# Editing an antibody against an SCP2 domain protein

The starting design was an antibody Fv, a pair of heavy-chain and light-chain variable domains, with no dependable modelled position on its target, an SCP2 domain-containing protein from Bacillaceae. All structures and binding effects described here were computed, not measured.

Target sequence: MDLDFFAEKMNNAHFIQPLLPNENLRIEFFVKNINKKSTLVLQKGNCHISSDDEFFHVQIIGEEKHFQDCFHSPIRLLQLVKLGAMEAKGSFRNILRIESLIQLCK

Starting design: VH: QVQLQQSGPRLVRPSQTLSLTCAISGDSVNTDLIDWSWIRQSPSRGLEWLGRTLYYREWYNDYAVSVKSRITVNPDTSRNQFTLQLNSVTPEDTALYYCAREIFLTGKIVIWGQGTLVTVSS VL: QSALTQPASVSGSPGQSITISCTGTSSDIGAHDFVSWYQQHPDKAPKVLLYEVSERASGVSSRFSGSKSGNTASLTISGLQAEDQADYHCSSITDSDITVFGGGTKLTVL

A model of the two together, with the target as the first chain:
Amino acid sequence: MDLDFFAEKMNNAHFIQPLLPNENLRIEFFVKNINKKSTLVLQKGNCHISSDDEFFHVQIIGEEKHFQDCFHSPIRLLQLVKLGAMEAKGSFRNILRIESLIQLCK
Amino acid sequence: QVQLQQSGPRLVRPSQTLSLTCAISGDSVNTDLIDWSWIRQSPSRGLEWLGRTLYYREWYNDYAVSVKSRITVNPDTSRNQFTLQLNSVTPEDTALYYCAREIFLTGKIVIWGQGTLVTVSS
Amino acid sequence: QSALTQPASVSGSPGQSITISCTGTSSDIGAHDFVSWYQQHPDKAPKVLLYEVSERASGVSSRFSGSKSGNTASLTISGLQAEDQADYHCSSITDSDITVFGGGTKLTVL
Repeated sequence: MDLDFFAEKMNNAHFIQPLLPNENLRIEFFVKNINKKSTLVLQKGNCHISSDDEFFHVQIIGEEKHFQDCFHSPIRLLQLVKLGAMEAKGSFRNILRIESLIQLCK
Repeated sequence: QVQLQQSGPRLVRPSQTLSLTCAISGDSVNTDLIDWSWIRQSPSRGLEWLGRTLYYREWYNDYAVSVKSRITVNPDTSRNQFTLQLNSVTPEDTALYYCAREIFLTGKIVIWGQGTLVTVSS
Repeated sequence: QSALTQPASVSGSPGQSITISCTGTSSDIGAHDFVSWYQQHPDKAPKVLLYEVSERASGVSSRFSGSKSGNTASLTISGLQAEDQADYHCSSITDSDITVFGGGTKLTVL
């Protein structure tokens, strides 16, 4: 899972811009089997990895293999959550926004 | 160009079910990430969002807390429409009812039906 | 009891700027950028002006602008015109994924 590549791809794709929020949307990705946290900030024209991880609107939790499936296979985030392989915390609208953005960047 | 056409009765008796239909042209009811919503308006309550149906690989519904026990919003892909059913109506359900097309990811509502004034009285 | 609080009425003269407030909670306006504003003339359906706090809908004049701070969103109309006389409604989406509206504000142009 390469969040920098994901952020760059979203920033450069004109068709994605209407799906990006104007206010910062902060997503913490917690890879629990390696105890690694990364915070992605979504904003029109300014998607980036935060150096500050103290606040998030959405938290996505899973093992490294399930993050690999989520970003690099046809399997969708909500399918992984429904199967119990991953957990997503936050508003459903924001979780679906994140899933849609992941799918568009595949 | 997307258009919403409402139909249904204008008078409903207390304790009965209010049923309204919203027919869609220029779009599909199962278009991904579109909220098909019902909203009502009265002088005493203003605008009140009632509920929605949303397609994204499967159907999702959400309803306002105030009506959650009495409301169903159903999509119909074969007729390309969605319906409101509100059970056990009282005179407090008298309102102008709108259907609406809401963009799920932004909450933006550009397209509204023409409105149906429903009176609940004996 | 509207979930969001708006003033019942505001007024202004042509050419002036006015601001309409919309106050919610940390579970709606304070939580997300899902704030929209609607203009409604008599006997017509509402028309979206702004969404996502500050984005203008297609065809909406730059005289309409939006912002939020904490739990309060604001709609500002600059260069007030007679046709701006209407009802204005705010909306938000809560942490429970339901939409809530304000009570509405009647704008009178003097």

Each round applied script-chosen changes to the incumbent, the best design so far, and was judged against it. Residues are numbered sequentially along each chain, not by an antibody scheme.

## Round 1: heavy-chain Leu33Phe

The predicted effect of heavy-chain Leu33Phe was positive, and the variant became the incumbent. The antibody now had a defined pose, with this CDR-H1 ring resting against target Leu19, Leu96 and Ser100, all in helices. Phenylalanine is larger than leucine and may have bridged that mostly hydrophobic patch more fully.

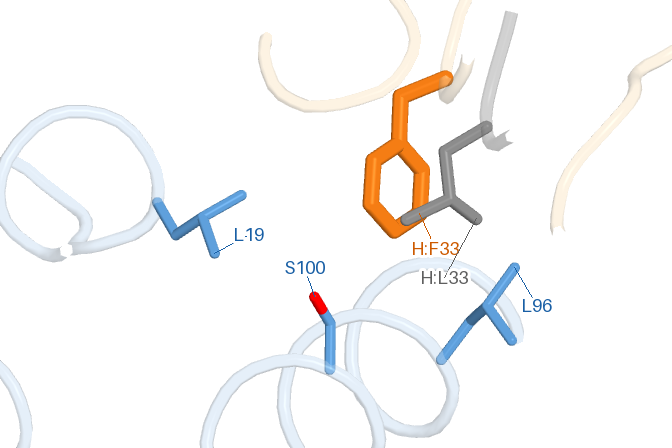
Heavy-chain Leu33Phe, with the old side chain in gray, the new one in orange, and target Leu19, Leu96 and Ser100 in blue. Throughout, dashed lines are the polar contacts of just the one model drawn; the description keeps to bonds found in a majority of the models.

## Round 2: light-chain His32Tyr

Light-chain His32Tyr left predicted affinity about the same and was not kept. In CDR-L1, histidine had touched target Ser91, whereas tyrosine lay against target Leu20, Pro21 and Arg97, hydrogen bonding to the arginine. The pose shifted too: heavy-chain Tyr56, for example, gained contacts with target Arg76 and Leu78 but stopped packing against Ser100. Gains and losses apparently cancelled.

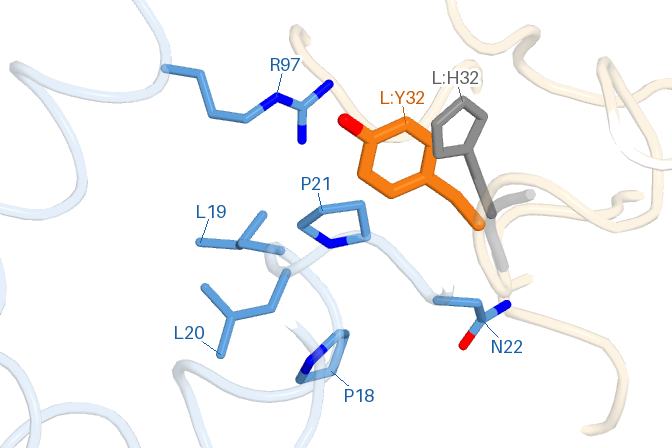
Light-chain His32Tyr near target Leu20, Pro21 and Arg97, with the old binder overlaid on the new pose.

## Round 3: heavy-chain Phe33Ile

Heavy-chain Phe33Ile was predicted to destabilize the complex greatly, so phenylalanine stayed. The ring had spanned target Leu19, Leu96 and Ser100, but the variant could not be placed reliably. Isoleucine is also hydrophobic, which suggests that its shorter reach or branching near the backbone mattered.

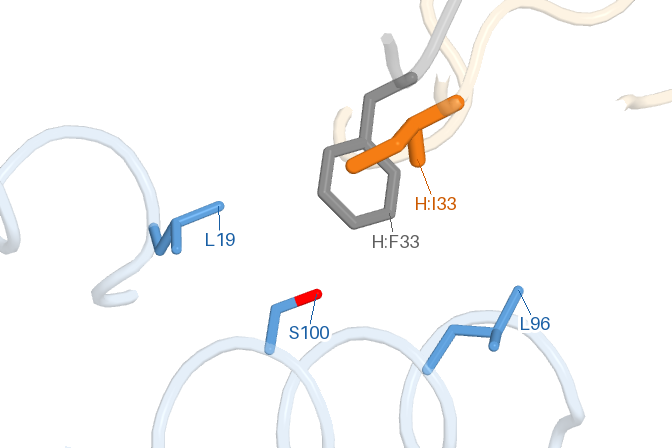
Heavy-chain Phe33Ile beside target Leu19, Leu96 and Ser100.

## Round 4: heavy-chain Arg52Asp

With heavy-chain Arg52Asp, predicted affinity was far lower, and the change was dropped. This CDR-H2 arginine had sat close to target Arg93, so an acid might have turned repulsion into attraction. Instead the pose became uncertain, a result the contacts do not explain.

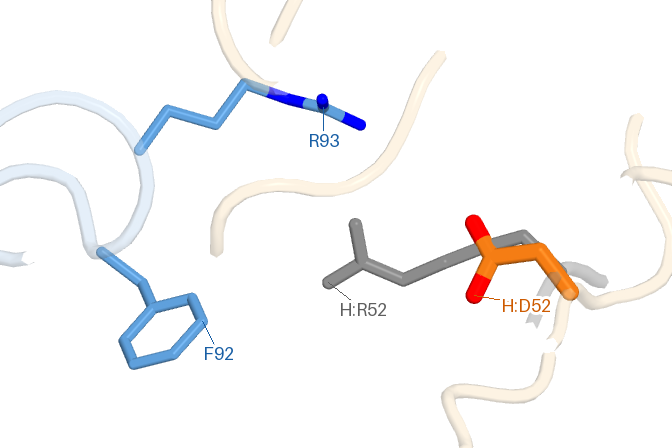
Heavy-chain Arg52Asp, overlaid on the earlier pose, with target Phe92 and Arg93.

## Round 5: light-chain Ile93Val

Light-chain Ile93Val had a strongly negative predicted effect and was rejected. The CDR-L3 isoleucine had leaned on target Arg93, and with valine no clear binding mode emerged. Valine is only one carbon smaller, so the fit against that arginine may have been tight.

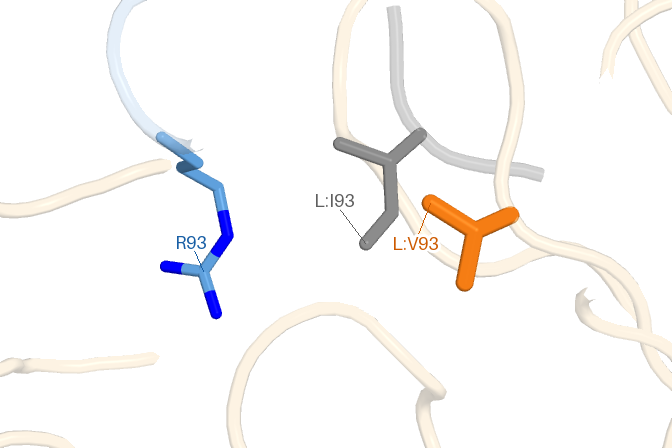
Light-chain Ile93Val next to target Arg93.

## Round 6: heavy-chain Tyr56Phe

By the model, heavy-chain Tyr56Phe made the antibody less likely to bind, and tyrosine was retained. This CDR-H2 residue had covered target Leu96 and Ser100 and hydrogen bonded to the serine. Phenylalanine lacks only the hydroxyl yet gave no trustworthy pose, suggesting that the polar tip helped seat the loop.

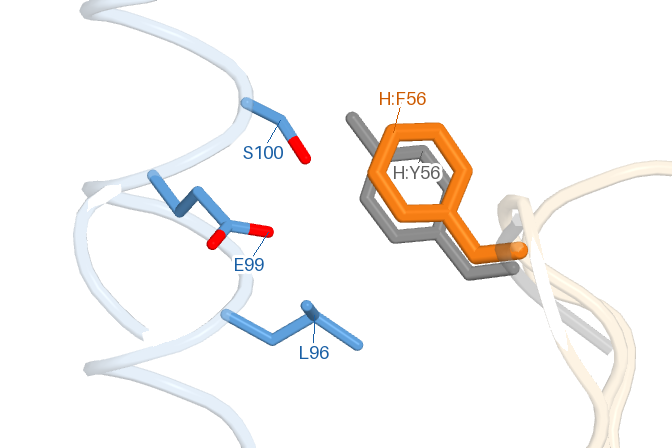
Heavy-chain Tyr56Phe with target Leu96, Glu99 and Ser100.

## Round 7: heavy-chain Arg52Phe and light-chain Phe34Gln

Together, heavy-chain Arg52Phe and light-chain Phe34Gln lowered predicted affinity sharply, and neither was kept. The arginine had been near target Arg93, while the CDR-L1 phenylalanine had pressed against target Arg93 and Asn94. The variant had no settled placement, perhaps because the surroundings of Arg93 were disturbed, but either change could have been responsible.

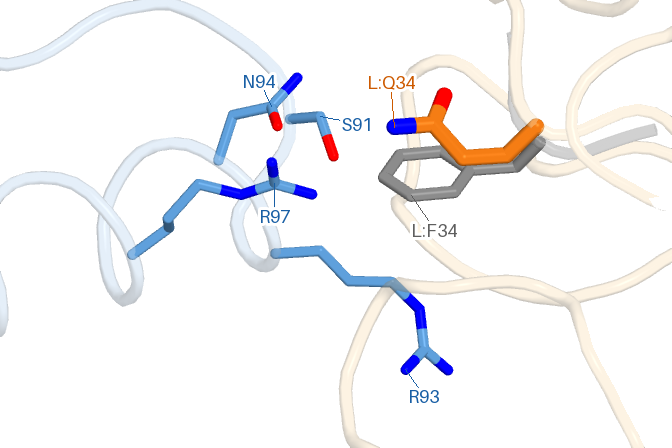
Light-chain Phe34Gln, overlaid on the earlier pose, with target Ser91, Arg93, Asn94 and Arg97.

## Round 8: light-chain Phe34Ser

The predicted effect of light-chain Phe34Ser was roughly neutral, so the incumbent stood. The small serine gave up the ring's contacts with target Arg93 and Asn94, and heavy-chain Glu102 lost its salt bridge to Arg93. New contacts may have compensated, including a salt bridge from heavy-chain Asp62 to that same arginine and a hydrogen bond from light-chain Asp97 to target Ser91.

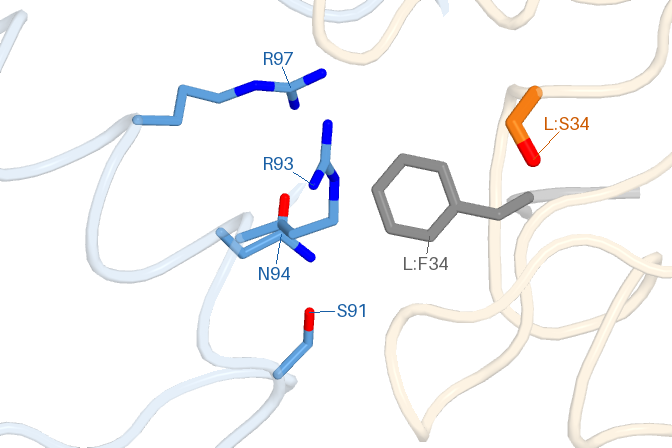
Light-chain Phe34Ser among target Ser91, Arg93, Asn94 and Arg97.

## Round 9: heavy-chain Phe104Asp and Leu105Glu

Heavy-chain Phe104Asp and Leu105Glu were predicted to destabilize the complex severely and were discarded. In CDR-H3, Phe104 had packed against target Arg93 and Leu96, and Leu105 against target Leu19 and Arg97, each making a backbone hydrogen bond with its arginine. The acidic pair yielded no credible pose. Although acids can complement arginines, this stretch probably needed hydrophobic bulk at one or both positions.

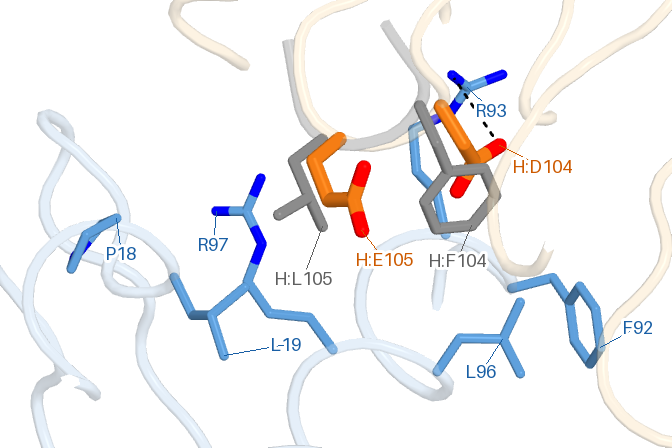
Heavy-chain Phe104Asp and Leu105Glu with target Leu19, Arg93, Leu96 and Arg97.

## Round 10: heavy-chain Glu58Ile

Predicted affinity was lower with heavy-chain Glu58Ile, so glutamate remained. This CDR-H2 acid had formed a salt bridge with target Arg76. Isoleucine cannot pair with a charge, which may be why the antibody's position became doubtful.

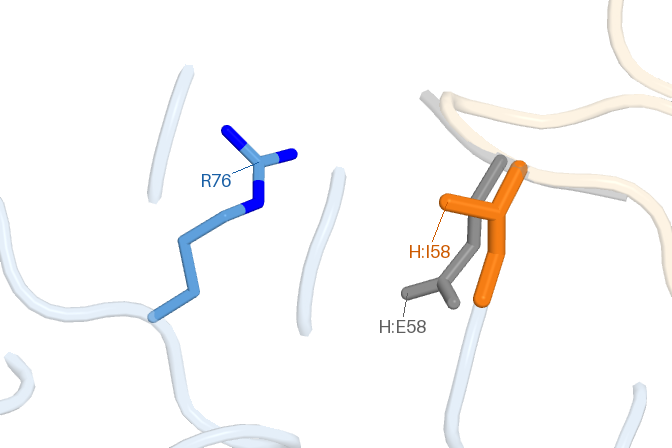
Heavy-chain Glu58Ile beside target Arg76.

## Round 11: heavy-chain Asp35Gln

Heavy-chain Asp35Gln was predicted to stabilize the complex and joined Phe33 in the incumbent. The CDR-H1 aspartate had made a salt bridge with target Arg93, which glutamine only grazed. Contacts from heavy-chain Leu105 to target Leu19 and from light-chain Glu52 to target Asn22 also vanished, so the contacts do not account for the gain. Possibly Arg93 already had enough acidic partners, and a neutral amide cost less to withdraw from water.

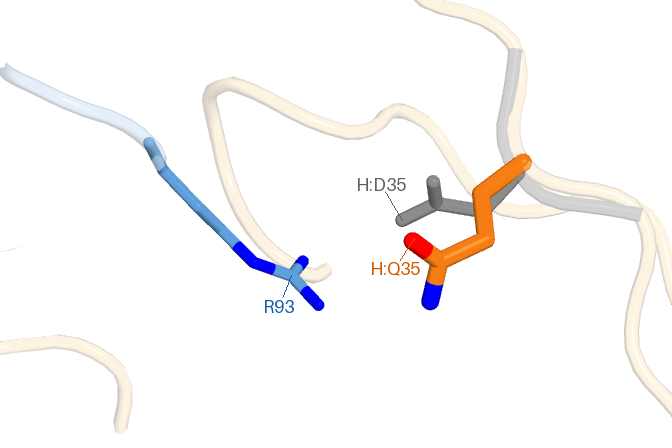
Heavy-chain Asp35Gln near target Arg93.

## Round 12: heavy-chain Arg57Leu and light-chain Asp97Ser

Combining heavy-chain Arg57Leu with light-chain Asp97Ser made binding far less likely, by the model, and both were dropped. The CDR-H2 arginine had lain against target Arg76 despite their like charges. The CDR-L3 aspartate had touched target Phe92 and formed a salt bridge with Arg93. Losing that bridge could explain why no reliable pose remained, though neither change was tested alone.

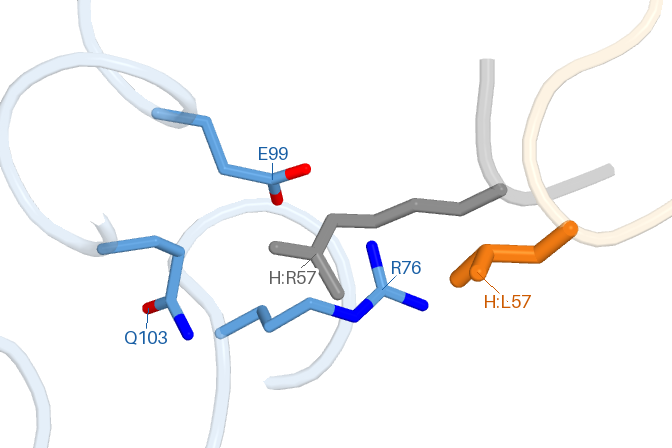
Heavy-chain Arg57Leu, overlaid on the earlier pose, with target Arg76, Glu99 and Gln103.

## Round 13: heavy-chain Phe33Leu and light-chain Phe34Tyr

Heavy-chain Phe33Leu with light-chain Phe34Tyr had a negative predicted effect, leaving the incumbent in place. Tyrosine kept the ring's contact with target Arg93 and added hydrogen bonds to target Asn94 and Arg97. Leucine, however, missed target Leu19 and merely brushed Leu96 and Ser100. The thinner packing may have outweighed the new bonds, but the two effects cannot be separated.

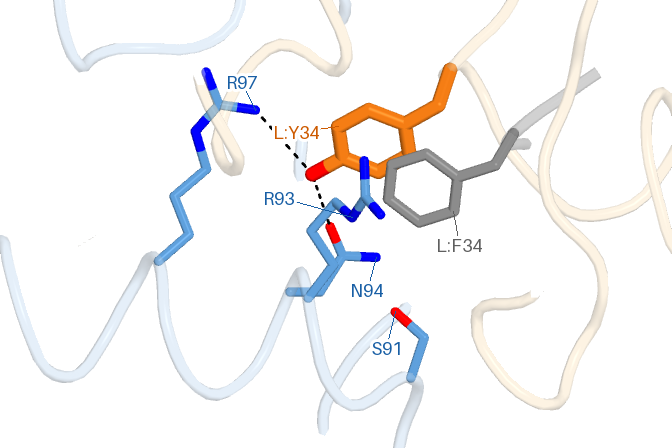
Light-chain Phe34Tyr with target Ser91, Arg93, Asn94 and Arg97.

## Round 14: heavy-chain Thr106Ile

Predicted affinity was essentially unchanged by heavy-chain Thr106Ile, which was not adopted. Neither side chain at this CDR-H3 position made lasting contact with the target, so the extra hydrophobic surface presumably went unused. Heavy-chain Glu58 lost a salt bridge to target Lys82 without evident cost.

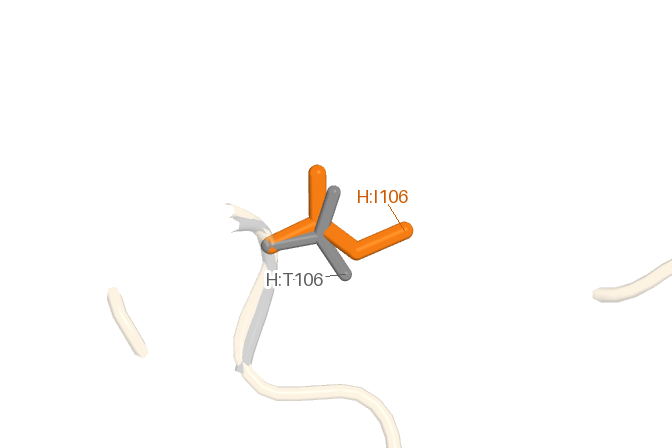
Heavy-chain Thr106Ile, with no target residue near enough to draw.

## Round 15: light-chain His32Tyr

Applied to the incumbent carrying heavy-chain Gln35, light-chain His32Tyr gave much lower predicted affinity and was rejected. Histidine had rested on target Ser91, while the tyrosine variant found no convincing placement. The same change had been neutral in round 2, so its effect seemed to depend on the surrounding sequence.

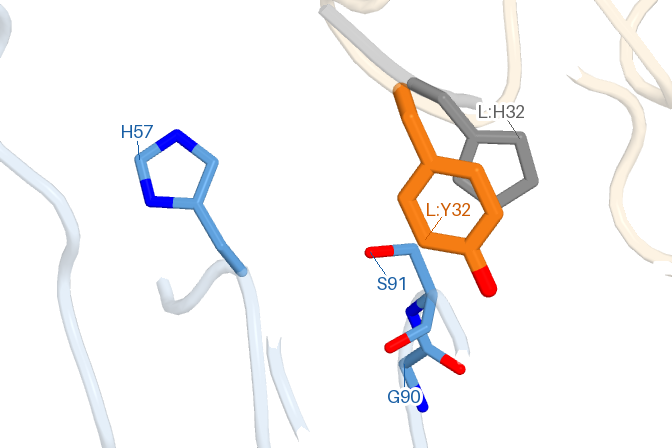
Light-chain His32Tyr, overlaid on the earlier pose, with target His57, Gly90 and Ser91.

## Round 16: light-chain Ala31Asp

Light-chain Ala31Asp was predicted to destabilize the complex, and alanine stayed. Neither residue at this CDR-L1 position touched the target consistently. However, light-chain His32 lost its packing against target Ser91, as did light-chain Asp97 against target Arg93, hinting that the added charge acted indirectly.

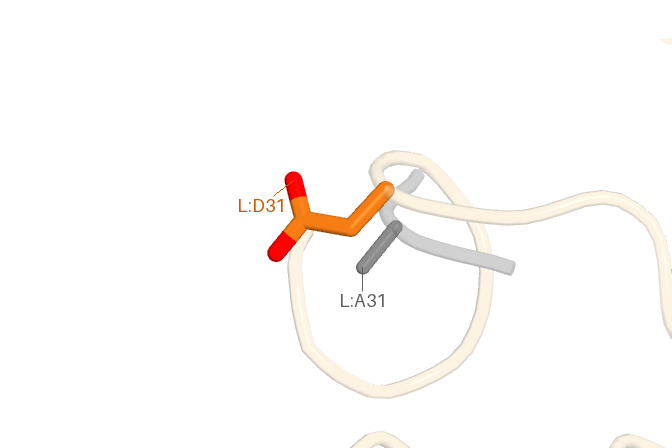
Light-chain Ala31Asp, with the old binder overlaid on the new pose and no target residue near enough to draw.

## Round 17: heavy-chain Phe33Leu and Arg57Phe

Predicted affinity was higher with heavy-chain Phe33Leu and Arg57Phe, and both entered the incumbent. Leu33 retained only target Leu96 from the ring's former partners. Phe57 lay against target Arg76, as the arginine had, and also reached target Gln103, while light-chain His32 gained a hydrogen bond to target Ser91.

An aromatic ring removes the like-charge repulsion and can interact favorably with an arginine. That makes Phe57 a plausible source of the gain, especially as position 33 had preferred phenylalanine in round 1, but no variant isolated it.

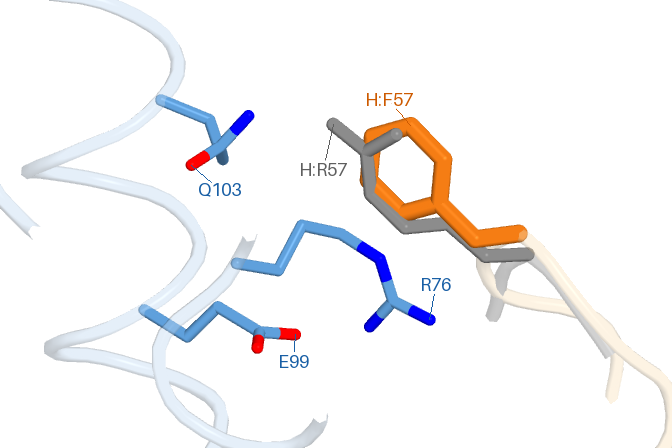
Heavy-chain Arg57Phe beside target Arg76, Glu99 and Gln103.

## Round 18: light-chain His32Tyr

On this incumbent, the predicted effect of light-chain His32Tyr was negative, so histidine was kept. Tyrosine still touched target Ser91 but lacked histidine's hydrogen bond to it. The longer side chain may have put its polar group out of position.

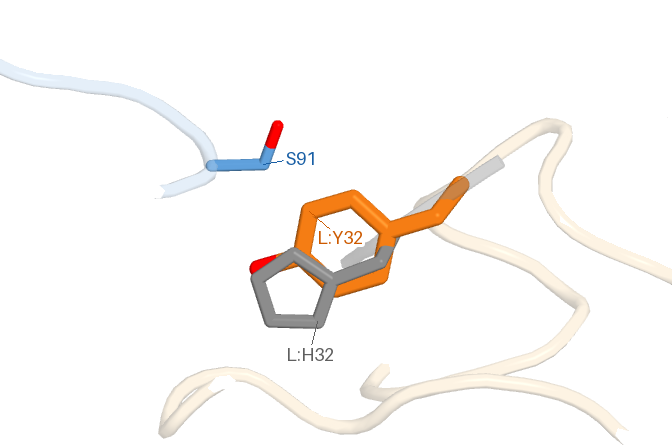
Light-chain His32Tyr next to target Ser91.

## The resulting design

The best design came from round 17 and was, by the model, far more likely to bind than the start, although its predicted interface carried only moderate confidence. Because heavy-chain position 33 had returned to leucine, it differed from the start only by heavy-chain Asp35Gln and Arg57Phe.

Final design: VH: QVQLQQSGPRLVRPSQTLSLTCAISGDSVNTDLIQWSWIRQSPSRGLEWLGRTLYYFEWYNDYAVSVKSRITVNPDTSRNQFTLQLNSVTPEDTALYYCAREIFLTGKIVIWGQGTLVTVSS VL: QSALTQPASVSGSPGQSITISCTGTSSDIGAHDFVSWYQQHPDKAPKVLLYEVSERASGVSSRFSGSKSGNTASLTISGLQAEDQADYHCSSITDSDITVFGGGTKLTVL

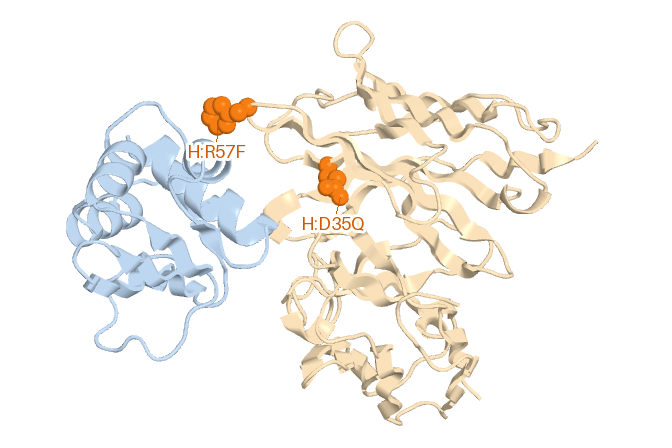
The whole final complex, with the target in pale blue, the binder in pale orange, and side chains that differ from the start as orange spheres.

## What this target wants from a binder

The predictions favored surrounding target Arg93 with both acids and hydrophobic side chains. Heavy-chain Glu102 and light-chain Asp97 supplied salt bridges, while heavy-chain Phe104 and light-chain Ile93 supplied packing. Charge matching alone was a poor guide, since the heavy chain did better with glutamine at 35 and arginine at 52 than with aspartate at either.

Along target Leu96 and Arg97, the favored design offered hydrophobic or aromatic side chains at heavy-chain 33, 56, 104 and 105. Position 33 preferred phenylalanine in single changes, though leucine served alongside Phe57. At target Arg76, the predictions favored a ring at heavy-chain 57 beside an acid at 58, and at target Ser91 they favored light-chain His32. Light-chain 34 tolerated serine and heavy-chain 106 isoleucine, without benefit.

On the heavy chain, the predictions argued against isoleucine at 33 or 58, removing the Tyr56 hydroxyl, and making 104 and 105 both acidic. On the light chain, they argued against shortening Ile93, adding an acid at 31, and placing tyrosine at 32.